# Editing a helical minibinder against a bacterial cold-shock domain

An exposed phenylalanine sits in the middle of the binding site on this target, a bacterial CSD (cold-shock domain) containing protein. A leucine and two tyrosines share its beta sheet, and charged and polar residues line the rim.

Target sequence: MEGRVRLFNEKQGYGFIEPDDPDLPKDVYVHFSAIIGGGFKSLKAGQKVKFVIIQGAKGPQAANVEIIEDSTYGK

Starting binder, 75 residues: DSYYSREDLEEDLEMIEFLLERAKEYGDEKLIRKVEKTRNKFRKILKEGSSEEAVEKGEKLLDEAVDDYRELISQ

Structure prediction before any mutation:
């Protein structure tokens, strides 16, 4: 599924994703460790991501997070 | 964890304002009070400066508020 990063705190390493599908939860927790691929594992507000929702200990959270558009507002 | 910056504190404040907005939408008074307490701490730090220990304690309070929000939306 796809969504946009609502906000992400880089120092703390977590944030929330808003799924594109309005029938899904408005906020999905994401931890930096859920980001797949190499390099620096971080997100920025406005990035488009592909992910799946899993049930974590404290509720739903994102997994297998891939950035499919960088934080280019308008490109 | 050792050194804080103004940019890091502003990211924390962004997360705080997000949580406060969501807590008010849910009408959860306990979470509202916790987030407001955390916000007051960070506003004081930004205005007056503070020790690394005080910043770390504030960020721990923020993490607890994030966990409380995750629990709220999972019920």
């Amino acid at each position: 599924m796809e969504g946009r990063v609502r906000l992400f705190n880089e120092k703390q390493g977590y944030g929330f994703i808003e799924p594109d599908d309005p029938d899904l939860p408005k906020d999905v927790y994401v931890h930096f460790s859920a980001i797949i691929g190499g390099g620096f594992k971080s997100l920025k507000a406005g990035q488009k991501v592909k992910f799946v929702i899993i049930q974590g200990a404290k509720g739903p959270q994102a997994a297998n997070v891939e950035i499919i558009e960088d934080s280019t507002y308008g490109k | 964890d050792s050194y804080y910056s103004r940019e890091d504190l502003e990211e924390d404040l962004e997360m705080i304002e997000f949580l406060l907005e969501r807590a008010k939408e849910y009408g959860d008074e306990k979470l509202i009070r916790k987030v407001e307490k955390t916000r007051n701490k960070f506003r004081k730090i930004l205005k007056e400066g503070s020790s690394e220990e005080a910043v770390e304690k504030g960020e721990k309070l923020l993490d607890e508020a994030v966990d409380d929000y995750r629990e709220l939306i999972s019920q």

All structures and binding effects here are computed, and it would take experiments to confirm them.

That phenylalanine is target F16. The starting binder covers it with M15 and F18 from helix 1 and V66, Y69 and R70 from helix 3. Each step edits the best design so far and is compared with it.

## Step 1: Position 18

The binder is altered by F to K at position 18, and its predicted grip on the target loosens greatly. Binder F18 lies against target R6, L7, F16 and D27, whereas the lysine reaches only L7. Polar contacts also shift around target E10 and Q12. The likely problem is that a flexible, charged chain cannot cover a hydrophobic patch as a ring does, especially beside the positive target R6. F18 stays.

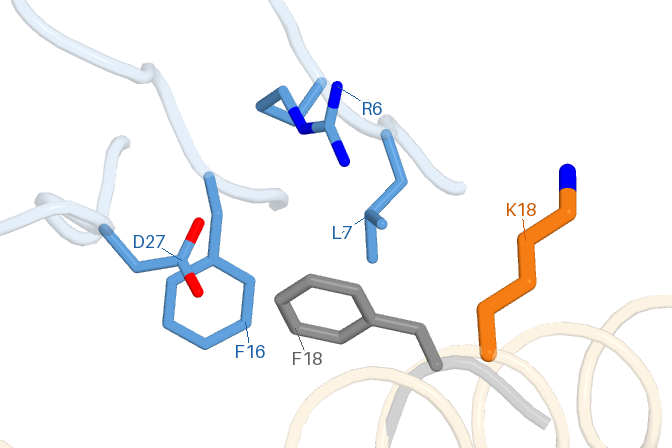
F to K at position 18, with the old side chain in gray, the new one in orange, and target R6, L7, F16 and D27 in blue. Dashes in these pictures mark polar contacts in a single prediction; the text follows the consensus of the predictions, so the two can differ.

## Step 2: Position 65

For A to V at position 65, the computed binding verdict is favorable. Neither residue at this helix 3 position makes steady contact with the target, so contacts do not explain the gain. Valine may fill out the binder's own packing next to V66. The edit is carried forward.

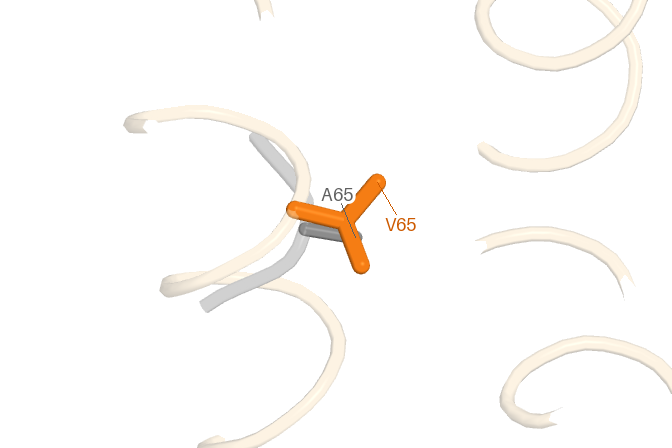
A to V at position 65, with no target residue near enough to draw.

## Step 3: Positions 28, 40 and 59

Combining D to A at position 28, N to R at position 40 and E to V at position 59 gives higher predicted affinity. Positions 28, in a loop, and 40, in helix 2, have no lasting target contact before or after. On helix 3, binder E59 hydrogen bonds to target Q12, which valine only grazes.

Meanwhile, binder Y4 gains packing against target K11 and a hydrogen bond to Q12, and binder E11 settles against target N9. This rearranged edge may account for the gain, but no single edit can be credited. All three are carried forward.

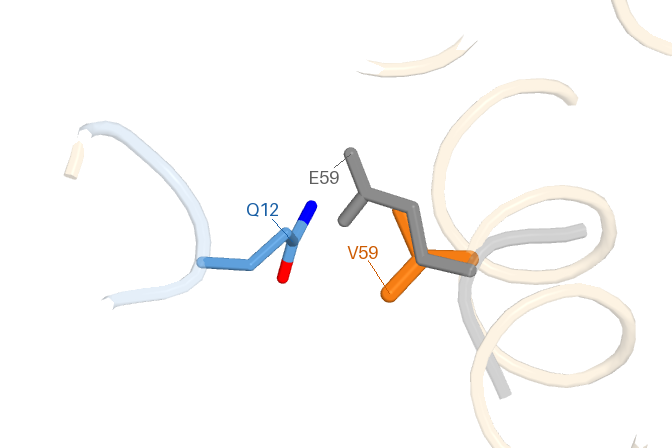
E to V at position 59, beside target Q12.

## Step 4: Positions 11, 63 and 73

With E to D at position 11, D to N at position 63 and I to L at position 73, modelled affinity seems about the same. Binder E11 hydrogen bonds to the backbone of target E10 and K11, while the shorter aspartate has a backbone hydrogen bond with N9 instead. Binder N63 gains a hydrogen bond to target Y14, and leucine rests on target D27 as isoleucine does. These exchanges may be minor or may cancel. None is kept.

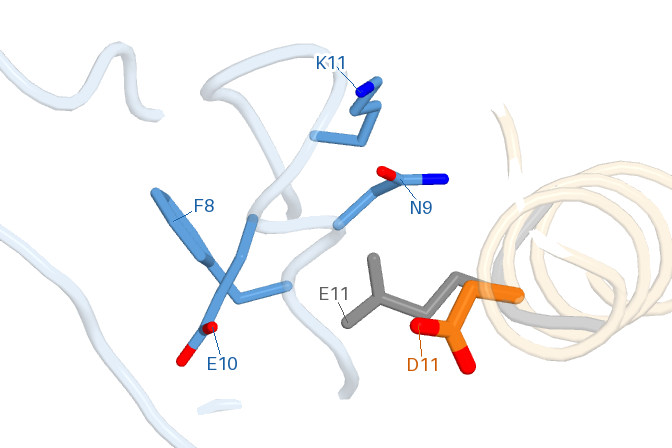
E to D at position 11, with target F8, N9, E10 and K11.

## Step 5: Positions 5, 38 and 73

Predicted affinity following S to T at position 5, T to A at position 38 and I to L at position 73 turns out essentially unchanged. The first two, in a loop and helix 2, do not engage the target. At position 73, either isomer meets target D27, suggesting that the exact branching matters little. The edits are dropped.

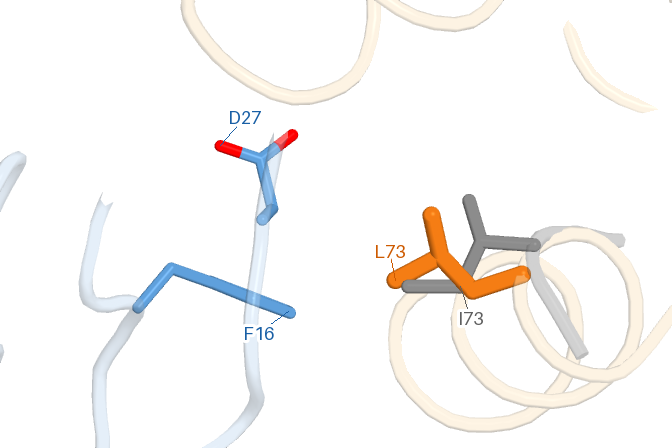
I to L at position 73, with target F16 and D27.

## Step 6: Position 63

The binder takes D to N at position 63 alone, and its modelled grip stays much as it is. Aspartate only brushes target Y14 in the best design so far, while asparagine hydrogen bonds to it. A surface hydrogen bond competes with water, which may be why it brings no clear benefit. D63 remains.

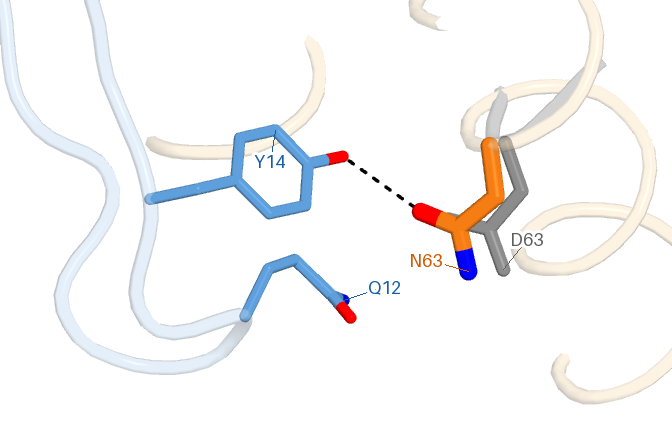
D to N at position 63, near target Q12 and Y14.

## Step 7: Positions 4, 21 and 59

Looking at Y to D at position 4, E to D at position 21 and V to L at position 59, the predicted effect on binding is unfavorable. Aspartate at loop position 4 loses the tyrosine's packing on target K11 and its hydrogen bond to Q12. Shortening binder E21 on helix 1 removes a salt bridge to target R6. Leucine, like valine, hardly reaches target Q12. Lost reach at either rim is a plausible cause, and the set is discarded.

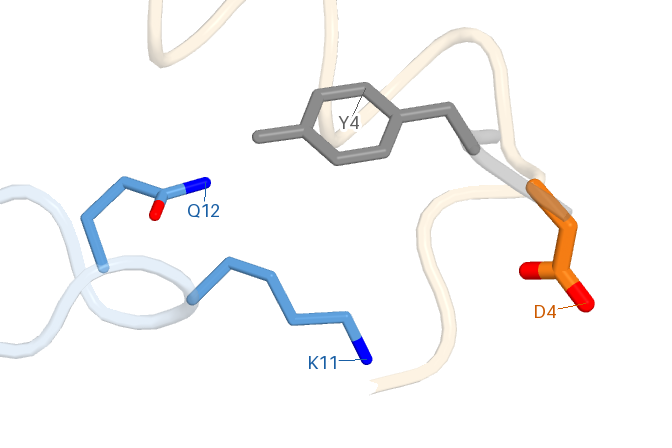
Y to D at position 4, with target K11 and Q12.

## Step 8: Position 37

The variant with K to R at position 37 has a computed affinity similar to that of the best design so far. This helix 2 edit preserves the positive charge, and neither side chain holds a target contact. It is not adopted.

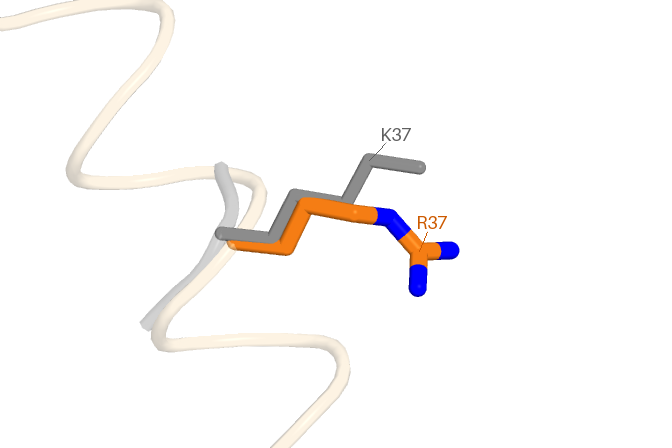
K to R at position 37, with no target residue within drawing range.

## Step 9: Positions 22, 69 and 70

With R to W at position 22, Y to N at position 69 and R to L at position 70, predicted affinity appears far lower. Before the edits, binder R22 forms salt bridges with target E18 and D27. Binder Y69 lies on target F16 and hydrogen bonds to D27, while binder R70 runs along target F16, Y29 and K58 and hydrogen bonds to Q61.

The variant cannot be placed reliably on the target, so its contacts are unknown. Giving up charge pairing and aromatic cover together probably costs too much. All three edits are dropped.

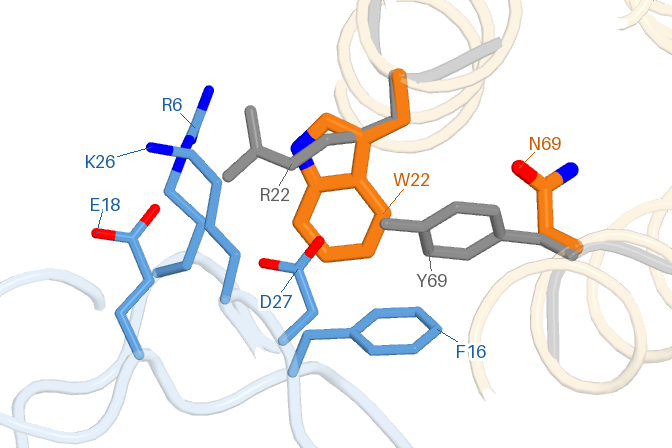
R to W at position 22 and Y to N at position 69, overlaid on the earlier design's pose, with target R6, F16, E18, K26 and D27.

## Step 10: Position 11

Computed affinity after E to P at position 11 comes out lower. Proline still touches target N9 but loses the hydrogen bonds to the backbone of target E10 and K11. Binder Y4 also loses its bond to target Q12, and binder D8 its packing on target K11. Proline lacks a backbone NH and may distort helix 1, which could explain why aspartate is tolerated here in step 4 and proline is not. E11 stays.

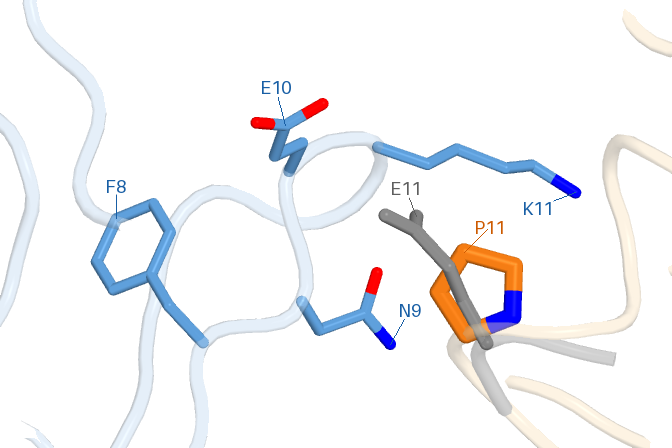
E to P at position 11, next to target F8, N9, E10 and K11.

## Step 11: Positions 8, 15 and 22

Helix 1 is altered by D to W at position 8, M to Y at position 15 and R to Y at position 22, and the expected grip weakens sharply. Binder D8 normally pairs with target K11, and binder R22 with target E18 and D27. Between them, binder M15 nestles against target L7, Y14 and F16. No trustworthy pose emerges for the variant. The aromatic rings cannot supply those salt bridges and may also crowd the interface. The set is rejected.

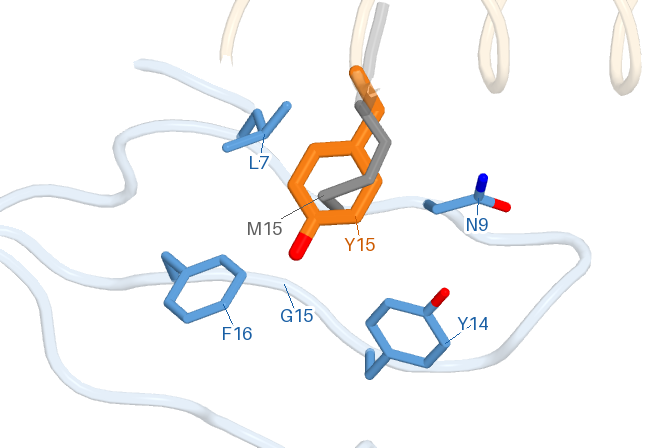
M to Y at position 15, placed on the earlier design's pose, with target L7, N9, Y14, G15 and F16.

## Step 12: Position 12

For D to N at position 12, the modelled binding verdict is neutral. Both side chains hydrogen bond to target N9, so this helix 1 contact apparently needs no charge. Nearby contacts reshuffle: binder Y3 meets target K11 and binder V66 meets target F16, for example, while binder Y4 loses its bond to target Q12. D12 is retained.

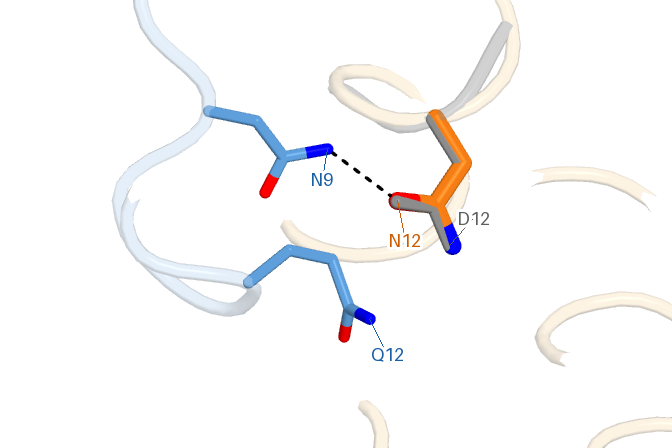
D to N at position 12, with target N9 and Q12.

## Step 13: Positions 11, 12 and 21

Combining E to D at position 11, D to N at position 12 and E to S at position 21 gives similar predicted affinity. Binder D11 only skims target N9, while binder N12 keeps the hydrogen bond to it. The salt bridges from binder E21 to target R6 and from binder D8 to target K11 disappear, and binder D63 gains hydrogen bonds to target Q12 and Y14.

These rim salt bridges therefore look dispensable or replaceable, which points tentatively to the loss of binder Y4 as the trouble in step 7. The edits are not kept.

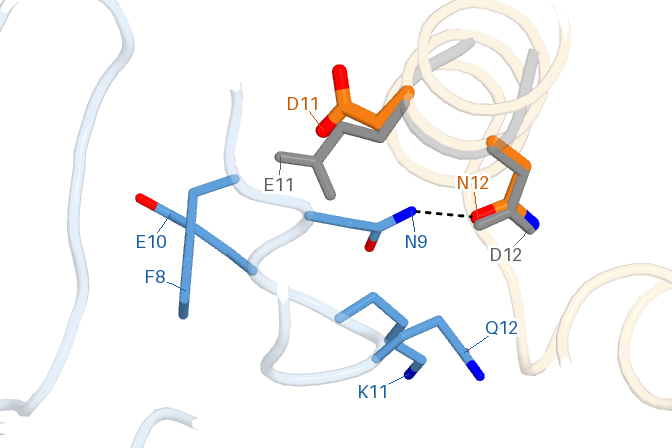
E to D at position 11 and D to N at position 12, with target F8 through Q12.

## Step 14: Positions 12, 67 and 69

With D to E at position 12, D to S at position 67 and Y to R at position 69, computed affinity looks much lower. The original residues hydrogen bond to target N9, pair with target K58, and contact target F16 and D27, respectively. The variant's placement is too uncertain to describe new contacts. Losing the ring of binder Y69 is a suspect shared with step 9, although the other edits could contribute. None is carried forward.

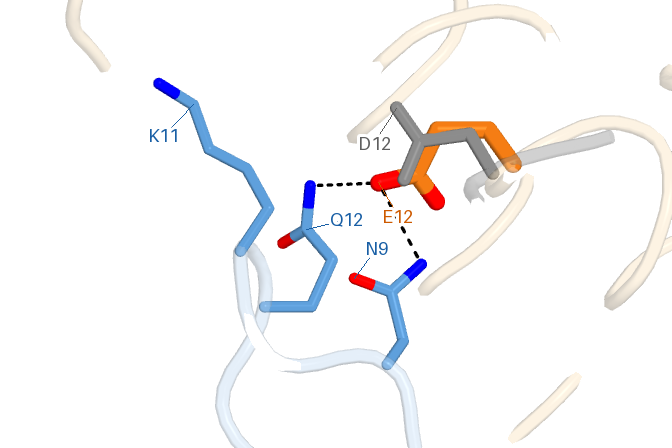
D to E at position 12, with target N9, K11 and Q12.

## Step 15: Positions 1, 15 and 70

Predicted affinity following D to S at position 1, M to V at position 15 and R to Y at position 70 turns out lower. Position 1 has no steady target contact either way. Valine touches target N9 but gives up methionine's contacts with L7, Y14 and F16.

Tyrosine at position 70 keeps target Y29 and K58 and adds packing and backbone hydrogen bonds at G59 and P60, yet loses F16 and Q61. My reading is that new loop contacts do not repay uncovering the hydrophobic center. The edits are discarded.

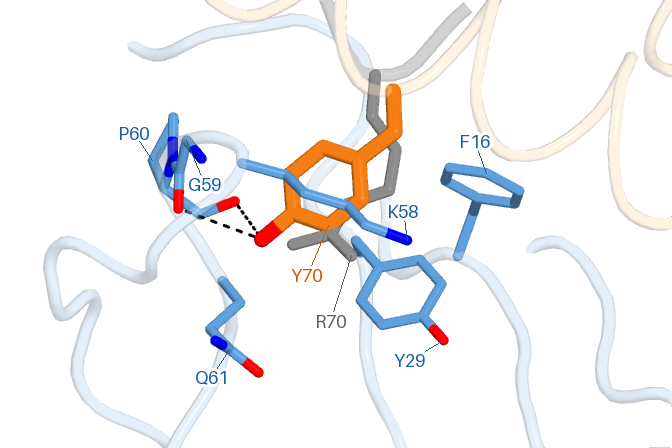
R to Y at position 70, with target F16, Y29, K58, G59, P60 and Q61.

## Step 16: Positions 12, 52 and 73

The binder receives D to N at position 12, E to Q at position 52 and I to L at position 73, leaving its predicted grip about level. Asparagine keeps the bond to target N9, leucine keeps the contact with target D27, and position 52 on helix 3 stays out of the interface. Binder E11 loses contacts with target N9 and K11 at no evident cost. The set is not adopted.

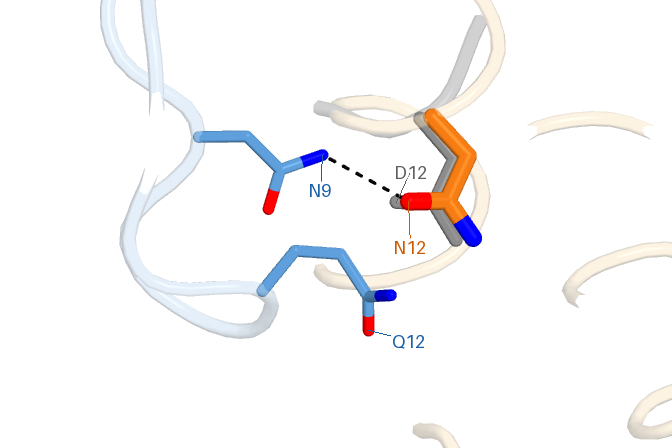
D to N at position 12, beside target N9 and Q12.

## Step 17: Positions 14, 15 and 69

Looking at E to M at position 14, M to Y at position 15 and Y to I at position 69, the computed binding verdict is strongly unfavorable. Binder E14 only grazes target L7, but binder M15 and Y69 both cover target F16. With no dependable pose for the variant, the cause is a guess: tyrosine may fit poorly in methionine's space, and isoleucine cannot reproduce the hydrogen bond to target D27. These edits are dropped.

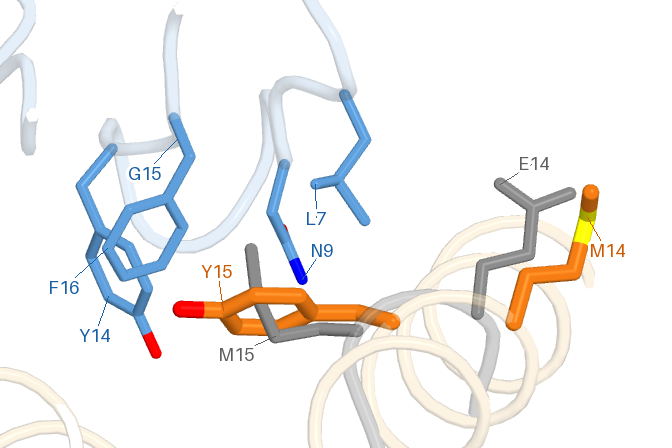
M to Y at position 15 and E to M at position 14, overlaid on the earlier design's pose, with target L7, N9, Y14, G15 and F16.

## The final design and what the target wants

The overall best is the design from step 3, carrying D to A at position 28, N to R at position 40, E to V at position 59 and A to V at position 65. It is predicted to bind better than the start, with a confidently modelled interface, even though none of the edited residues makes substantial target contact.

Final sequence: DSYYSREDLEEDLEMIEFLLERAKEYGAEKLIRKVEKTRRKFRKILKEGSSEEAVEKGVKLLDEVVDDYRELISQ

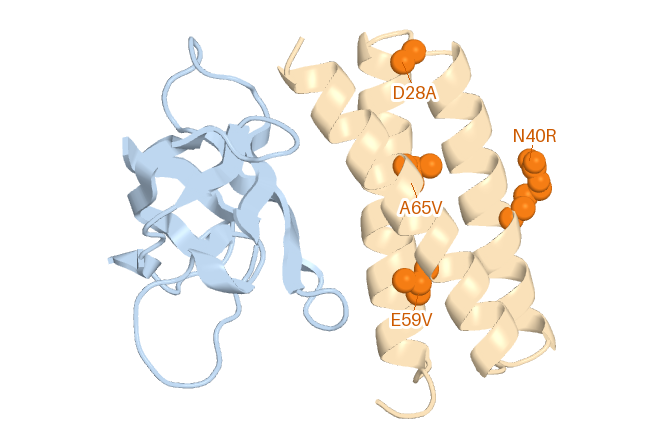
The final complex, with the target in pale blue, the binder in pale orange and side chains that differ from the start as orange spheres.

The predictions favor a binder that covers target F16 and its neighbors L7, Y14 and Y29. Here that means an aromatic ring at binder position 18, a flexible hydrophobic methionine at 15, a tyrosine at 69 that also bonds to target D27, and a long arginine at 70. Binder R22 adds charge pairing with target E18 and D27. Of these positions, only 18 is tested alone, so the case for the others rests on contacts and combined edits.

At the rim, the predictions favor keeping binder Y4 against target K11 and Q12, and they accept E or D at binder position 11, D or N at 12 and 63, and I or L at 73. Away from direct contact, they prefer valine to alanine at 65. They argue against lysine at 18, proline at 11, loading the binding face of helix 1 with extra aromatics, and trading cover of the central phenylalanine for contacts at the edge.